Substitutions in a nanobody against peptide deformylase

The starting design is a nanobody that rests its three CDR loops and part of its framework against bacterial peptide deformylase. Nothing here is measured: every structure and outcome is predicted.

Target: MAILAISKLGNPILRQKAVPLTPAEIKKASFQQLIDDMFETMYDEPGIGLAAPQVGRSQQLVVMDCPGEGGFPKTVLINPTIQFYGPEQVEGWEGCLSVDGLRGKVTRPSTVRVTGLDRNAKPFDFEASGLYAVCIQHELDHLIGKLFIDRMTDFSTLTQMDEFQKYWQKEPASVI

Starting binder: EVQLVESGGGLVQAGGSLRLSCVASGIIVSDYLMAWYRQPPGNERDWVATIFGSGTRYADSVKGRFTVSRDNAKNTLYLQMNSLEPEDTATYYCWDKFFGIWGQGTLVTVSS

The two are predicted to dock like this:
């Protein structure tokens, strides 16, 4: 398994629409290796989600993992589509491996229904809520060339990490 | 000010055990995703283990040998390392996801 380089803000790949995969492409050993390398990269950075454009691949692939209560299971999303956005909104701090050293507050639907293919090219259809729903939306945005900074409505919360540590200590603990 | 301080490193023979500690101040370790990383001499930093709530994850190279845990009363994160191998020789760091703070590290040397 390998640690892959992270594409940073300004790299054009982060603004492209990613290409969907066929079942035959998904089953190739090289694509399965990419999935494993993306998990390794995500843990190493560290992070709880990673999209293929962030590692220089314009493909519709997302990996996610946040163990424990309040988190979500180890998840692979291929060719994902959000079919439904719940009516309830939640505000939270987000950060991104590709938007280095910055945090911002983003408001998103707290529930989504998502469809796509798993790593075995089998269809899935499930509802996610809470941190899981927020992370799915964050990562799927990468597949359409969107970053969390594009979803912010109050830019006064765009904050460098050193300042975040000083002034935002009493905020909720979860960060994408 | 958030601060993480690792301790418990040292010299140990292969097959031995060691417990590392990471004492936190300015955060409550039970509220945050916390992790252990290691940097082997002359190499890049590698992920070791993650803990959030009751959930844990381990790198394949340490799975079954290492256990991450915490003591909320002492605001301390632990890494129990069993069946140590020379390849485990590294400086070990703890890290918190929310603030992105690293400790200064504790050196573990595993002799054959």
């Amino acid at each position: 398994m390998a640690i892959l380089a992270i594409s940073k803000l300004g790299n054009p790949i982060l603004r492209q629409k990613a290409v969907p995969l066929t079942p035959a492409e998904i089953k190739k050993a090289s694509f399965q290796q990419l999935i494993d390398d993306m998990f390794e990269t995500m843990y190493d950075e560290p992070g709880i989600g990673l999209a293929a454009p962030q590692v220089g691949r314009s493909q519709q692939l997302v990996v996610m993992d946040c163990p424990g209560e309040g988190g979500f299971p180890k998840t692979v999303l291929i060719n994902p589509t959000i079919q439904f956005y719940g009516p309830e909104q939640v505000e939270g701090w987000e950060g991104c491996l590709s938007v280095d050293g910055l945090r911002g507050k983003v408001t998103r639907p707290s529930t989504v229904r998502v469809t796509g293919l798993d790593r075995n090219a089998k269809p899935f259809d499930f509802e996610a809520s809470g941190l899981y729903a927020v992370c799915i939306q964050h990562e799927l945005d990468h597949l359409i060339g969107k970053l969390f900074i594009d979803r912010m409505t109050d830019f006064s919360t765009l904050t460098q990490m050193d300042e975040f540590q000083k002034y935002w200590q009493k905020e909720p603990a979860s960060v994408i | 000010e958030v601060q993480l301080v690792e301790s418990g490193g040292g010299l140990v023979q292969a097959g031995g055990s060691l417990r590392l500690s990471c004492v936190a101040s300015g955060i409550i370790v039970s509220d945050y995703l916390m992790a252990w990383y290691r940097q082997p001499p002359g190499n890049e930093r590698d992920w070791v283990a993650t803990i959030f709530g009751s959930g844990t994850r381990y790198a394949d190279s340490v799975k079954g040998r290492f256990t991450v845990s915490r003591d909320n009363a002492k605001n301390t994160l632990y890494l129990q390392m069993n069946s140590l191998e020379p390849e485990d020789t590294a400086t070990y760091y703890c890290w918190d996801k929310f603030f992105g703070i690293w400790g200064q590290g504790t050196l573990v040397t595993v002799s054959s």

Numbering runs sequentially along each chain, without an antibody scheme. The framework meets target Tyr43, Asp44 and Pro46, CDR2 lies along target Asp65 to Pro67, and CDR3 reaches target Arg103 and the helix bearing Phe164 and Gln165. Residues belong to the binder unless assigned to the target. Each mutant is built from and compared with the template, the best design so far.

Problem: Phe99 lies against target Phe164, Gln165 and Gln169, while Gly100 grazes that Gln165. Do histidine in place of Phe99 and proline in place of Gly100 leave binding intact?

Solution: No, predicted binding suffers greatly, and no reliable pose emerges. Lost phenyl packing or a stiffened loop could be responsible.

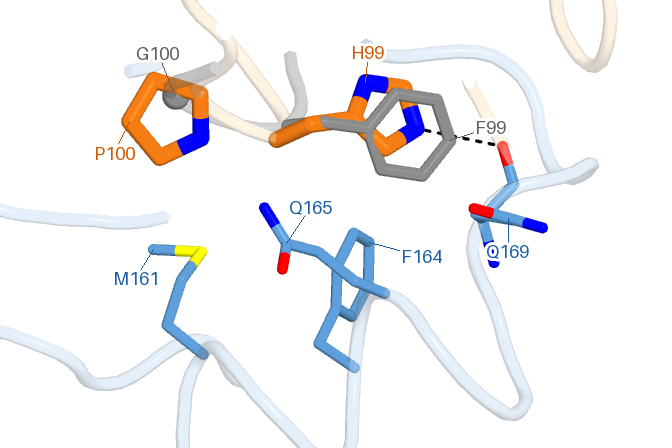
His99 and Pro100 near target Phe164 and Gln165, with old side chains gray, new ones orange and target residues blue. The close-ups each come from a single predicted structure, whose polar contacts are dashed; the text goes by what most predictions agree on, which may be fewer bonds.

Problem: Arg57 forms a salt bridge with target Asp65 and touches target Pro67. How would you describe the impact of histidine in its place?

Solution: Strongly negative, most likely. The pose becomes uncertain; histidine, shorter and mostly neutral, probably cannot keep the bridge.

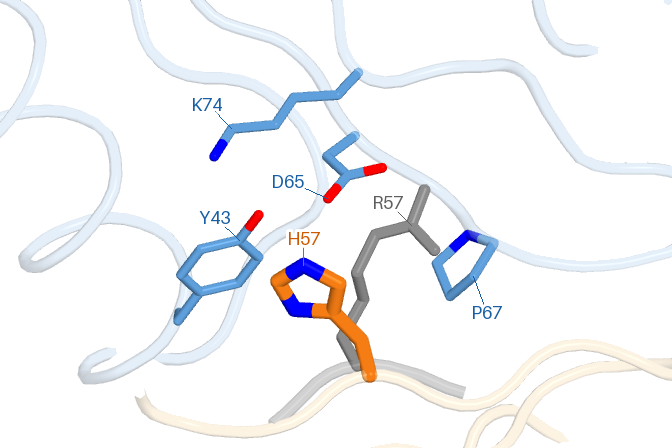
Histidine in place of Arg57, overlaid on the earlier pose, near target Asp65 and Pro67.

Problem: Leu33 brushes target Ile48 and Cys66, and Gly55 brushes target Pro67 and Gly68. Tag the mutant with isoleucine in place of Leu33 and tyrosine in place of Gly55: better, worse or tie.

Solution: Far worse, by prediction. No dependable pose results, and the two effects cannot be separated here.

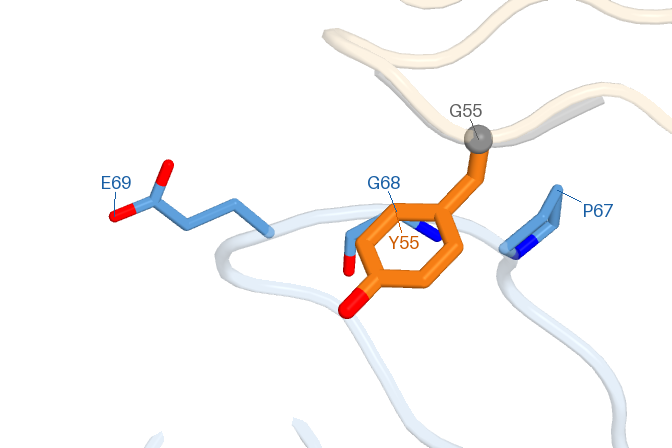
Tyrosine in place of Gly55, overlaid on the earlier pose, near target Pro67 and Gly68.

Problem: Phe52 rests on target Cys66, and Ile101 on target Gln165. Does binding survive glycine in place of Phe52 and lysine in place of Ile101?

Solution: No, it is predicted to weaken sharply, with no clear placement. Either substitution could cost nonpolar packing.

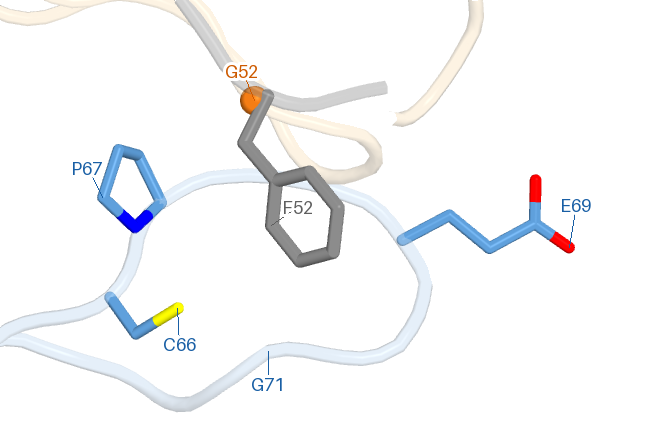
Glycine in place of Phe52, overlaid on the earlier pose, near target Cys66.

Problem: Phe99 covers target Phe164, Gln165 and Gln169, while Gly100 makes little contact. What is the impact of threonine in place of Phe99 and lysine in place of Gly100?

Solution: Very negative, most likely, and the pose is unresolved. Threonine may cover too little of the helix, or lysine may repel target Arg103.

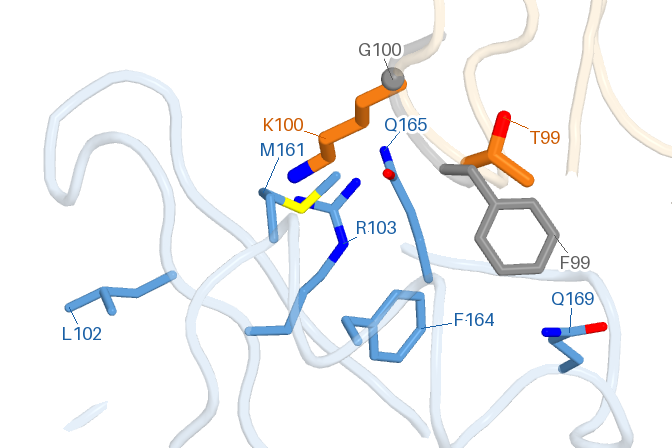
Thr99 and Lys100, overlaid on the earlier pose, near target Arg103 and Phe164.

Problem: Asp31 has no lasting target contact. Is asparagine in its place better, worse or a tie?

Solution: Worse, as computed, with an uncertain pose. The contacts do not explain this.

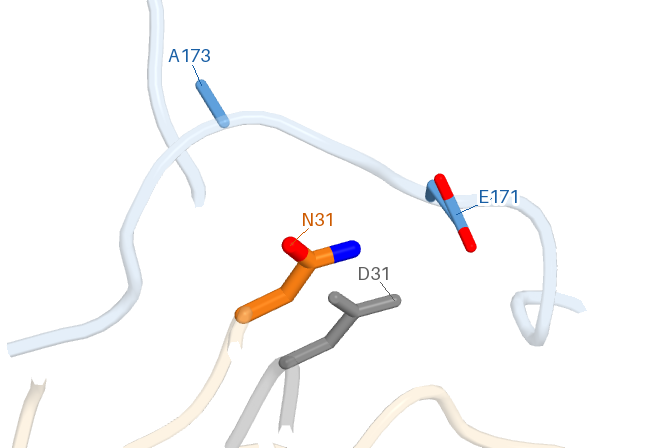
Asparagine in place of Asp31, near target Glu171 and Ala173.

Problem: Val29 has no regular partner, while Phe98 touches target Arg103, Phe164 and Ala173 to Val175. Do isoleucine in place of Val29 and tyrosine in place of Phe98 leave binding intact?

Solution: Yes, predicted binding is essentially untouched. Tyr98 adds hydrogen bonds to the backbone of target Glu171 and Pro172, perhaps only repaying the cost of shedding water. The starting design remains the template.

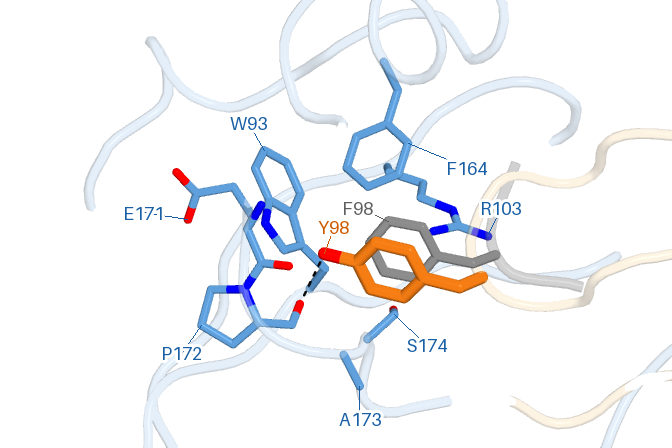
Tyrosine in place of Phe98, near target Phe164, Glu171 and Pro172.

Problem: Phe52 leans on target Cys66. How would you describe the impact of glycine in its place, alone?

Solution: Strongly negative, most likely, with no trustworthy pose. The ring probably supplies needed packing, and glycine may also loosen CDR2.

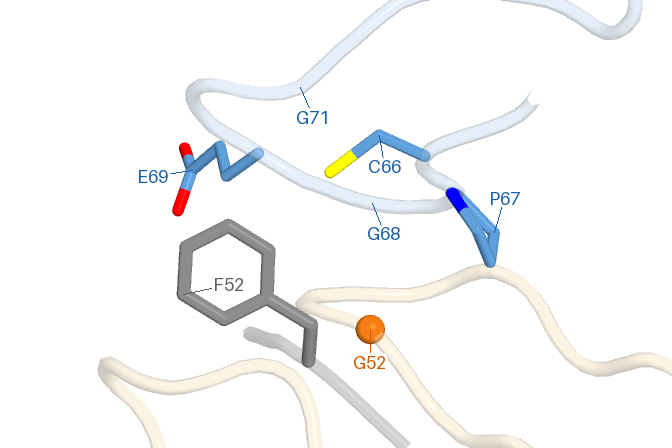
Glycine in place of Phe52, near target Cys66 and Pro67.

Problem: Gly55 skims target Pro67 and Gly68. Tag serine in its place: better, worse or tie.

Solution: Much worse in the prediction, which leaves the pose unsettled. Even a small side chain may crowd the target loop or disfavor the binder's turn.

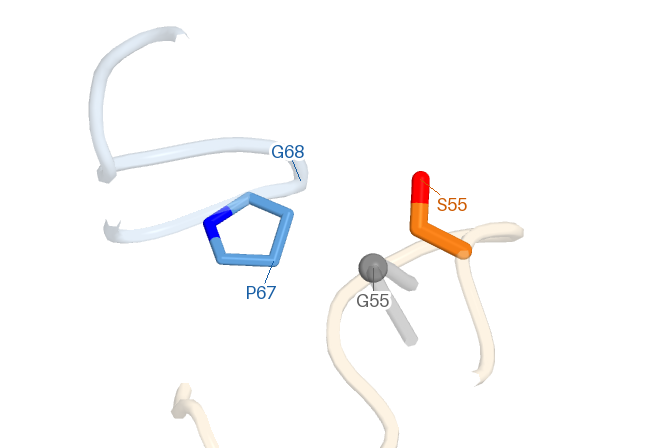
Serine in place of Gly55, near target Pro67 and Gly68.

Problem: Gly53 lacks a steady contact, while Phe98 meets target Arg103, Phe164 and Ala173 to Val175. Do leucine in place of Gly53 and methionine in place of Phe98 leave binding intact?

Solution: Yes, and predicted binding improves greatly, making this the template. The pose shifts: Leu53 reaches target Val175, Met98 meets target Arg103 and Met161, and Leu33 gains packing. Binder Asp46 also escapes the like charge of target Asp44. These changes may all help, but neither substitution earns sole credit.

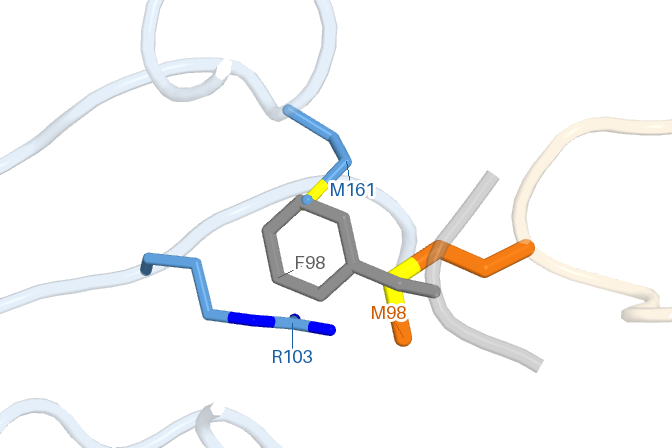
Methionine in place of Phe98 near target Arg103 and Met161, with the old binder overlaid on the new pose.

Problem: Gly100 now has no consistent target contact. What is the impact of glutamate in its place?

Solution: Positive, most likely, and this becomes the template. Glu100 lies against target Met161 and forms a salt bridge with target Arg103, plausibly outweighing the packing that Leu33 loses.

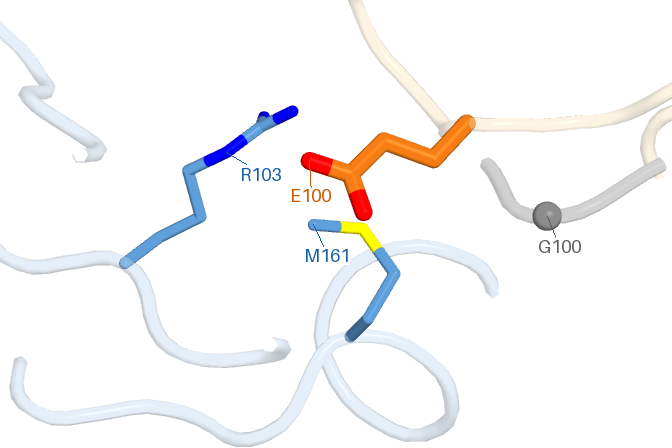
Glutamate in place of Gly100 near target Arg103 and Met161, with the old binder overlaid on the new pose.

Problem: Gly55 now shares a backbone-to-backbone hydrogen bond with target Pro67. Is isoleucine in its place better, worse or a tie?

Solution: Far worse, by prediction, with no reliable pose. As with serine, this close approach seems to require glycine.

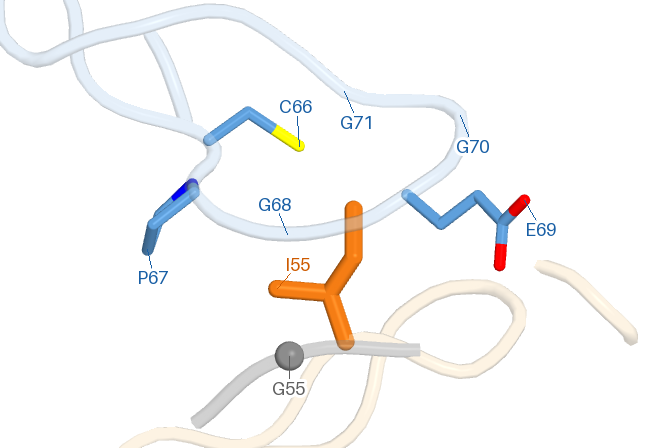
Isoleucine in place of Gly55, near target Pro67 and Gly68.

Problem: Trp95 sits against target Pro46. Does isoleucine in its place leave binding intact?

Solution: No, modelled binding is badly impaired. Ile95 only grazes target Glu45 and Pro46, and Tyr37 and Lys97 lose hydrogen bonds to that backbone. New contacts elsewhere apparently cannot replace a broad ring against proline.

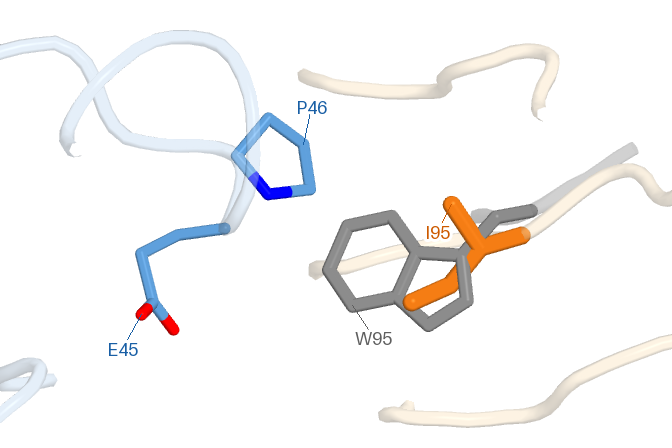
Isoleucine in place of Trp95, near target Glu45 and Pro46.

Problem: Phe52 now contacts target Ile48, Cys66 and Pro67. How would you describe the impact of tyrosine in its place?

Solution: Positive, most likely, so it joins the template. Tyr52 keeps the same partners, and Leu33 regains target Pro46. The contacts reveal no clear role for the hydroxyl.

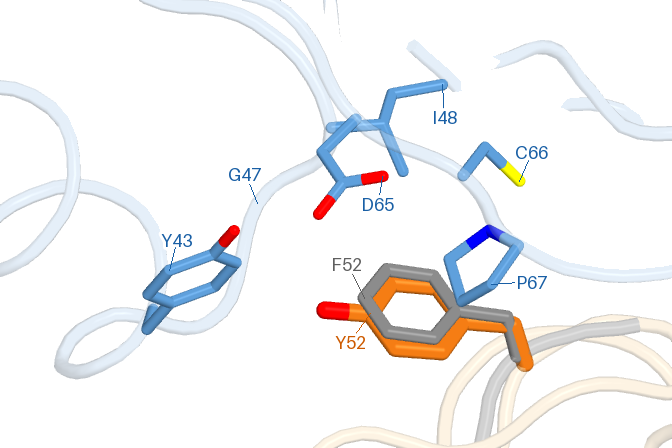
Tyrosine in place of Phe52, near target Ile48, Cys66 and Pro67.

Problem: Met98 now touches target Phe164, Ala173 and Val175, and its backbone hydrogen-bonds to target Arg103. Tag phenylalanine in its place: better, worse or tie.

Solution: Worse, as computed. Phe98 reaches target Trp93, but Tyr32 loses target Val175 and Leu33 loses target Ile48. Flexible methionine may suit this pose better than a rigid ring.

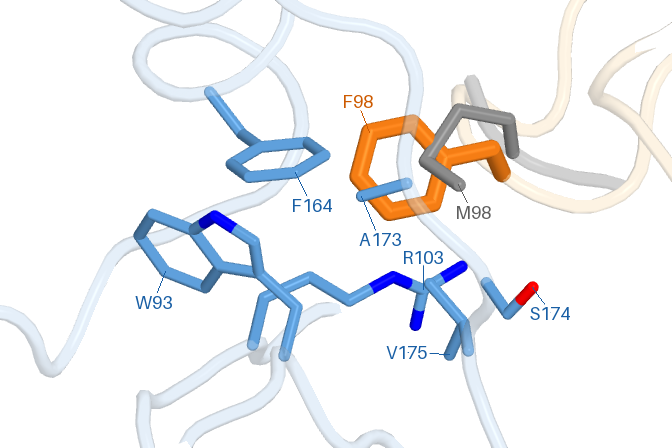
Phenylalanine in place of Met98, near target Trp93, Phe164 and Val175.

Problem: Glu100 pairs with target Arg103 and touches target Met161. Does binding survive arginine in its place?

Solution: No, predicted binding falls steeply, and placement becomes uncertain. The reversed charge probably turns attraction to target Arg103 into repulsion.

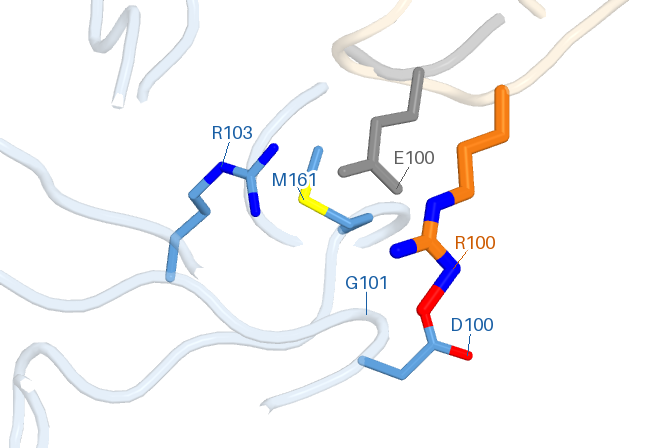
Arginine in place of Glu100, near target Arg103 and Met161.

The best design carries Tyr52, Leu53, Met98 and Glu100. It is predicted to bind far better than the start, with a confidently modelled interface.

Final binder: EVQLVESGGGLVQAGGSLRLSCVASGIIVSDYLMAWYRQPPGNERDWVATIYLSGTRYADSVKGRFTVSRDNAKNTLYLQMNSLEPEDTATYYCWDKMFEIWGQGTLVTVSS

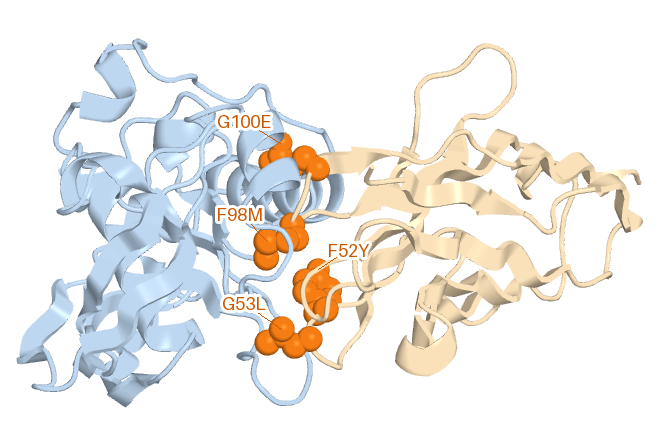
The final complex, target pale blue and binder pale orange, with side chains that differ from the start as orange spheres.

Along target Asp65 to Gly70, the predictions favor an aromatic ring at binder position 52, preferably tyrosine, with glycine at 55 and a salt-bridging arginine at 57. Target Pro46 favors the broad ring of binder Trp95, and target Arg103 an acidic partner at binder position 100. Near target Phe164, methionine outperforms phenylalanine at binder position 98. Leu53 and Phe99 also look worth keeping, although neither is tested alone.

The predictions argue against any side chain at 55, removing the rings at 52 or 95, histidine at 57, positive charge at 100 and, for reasons the contacts leave open, asparagine in place of Asp31.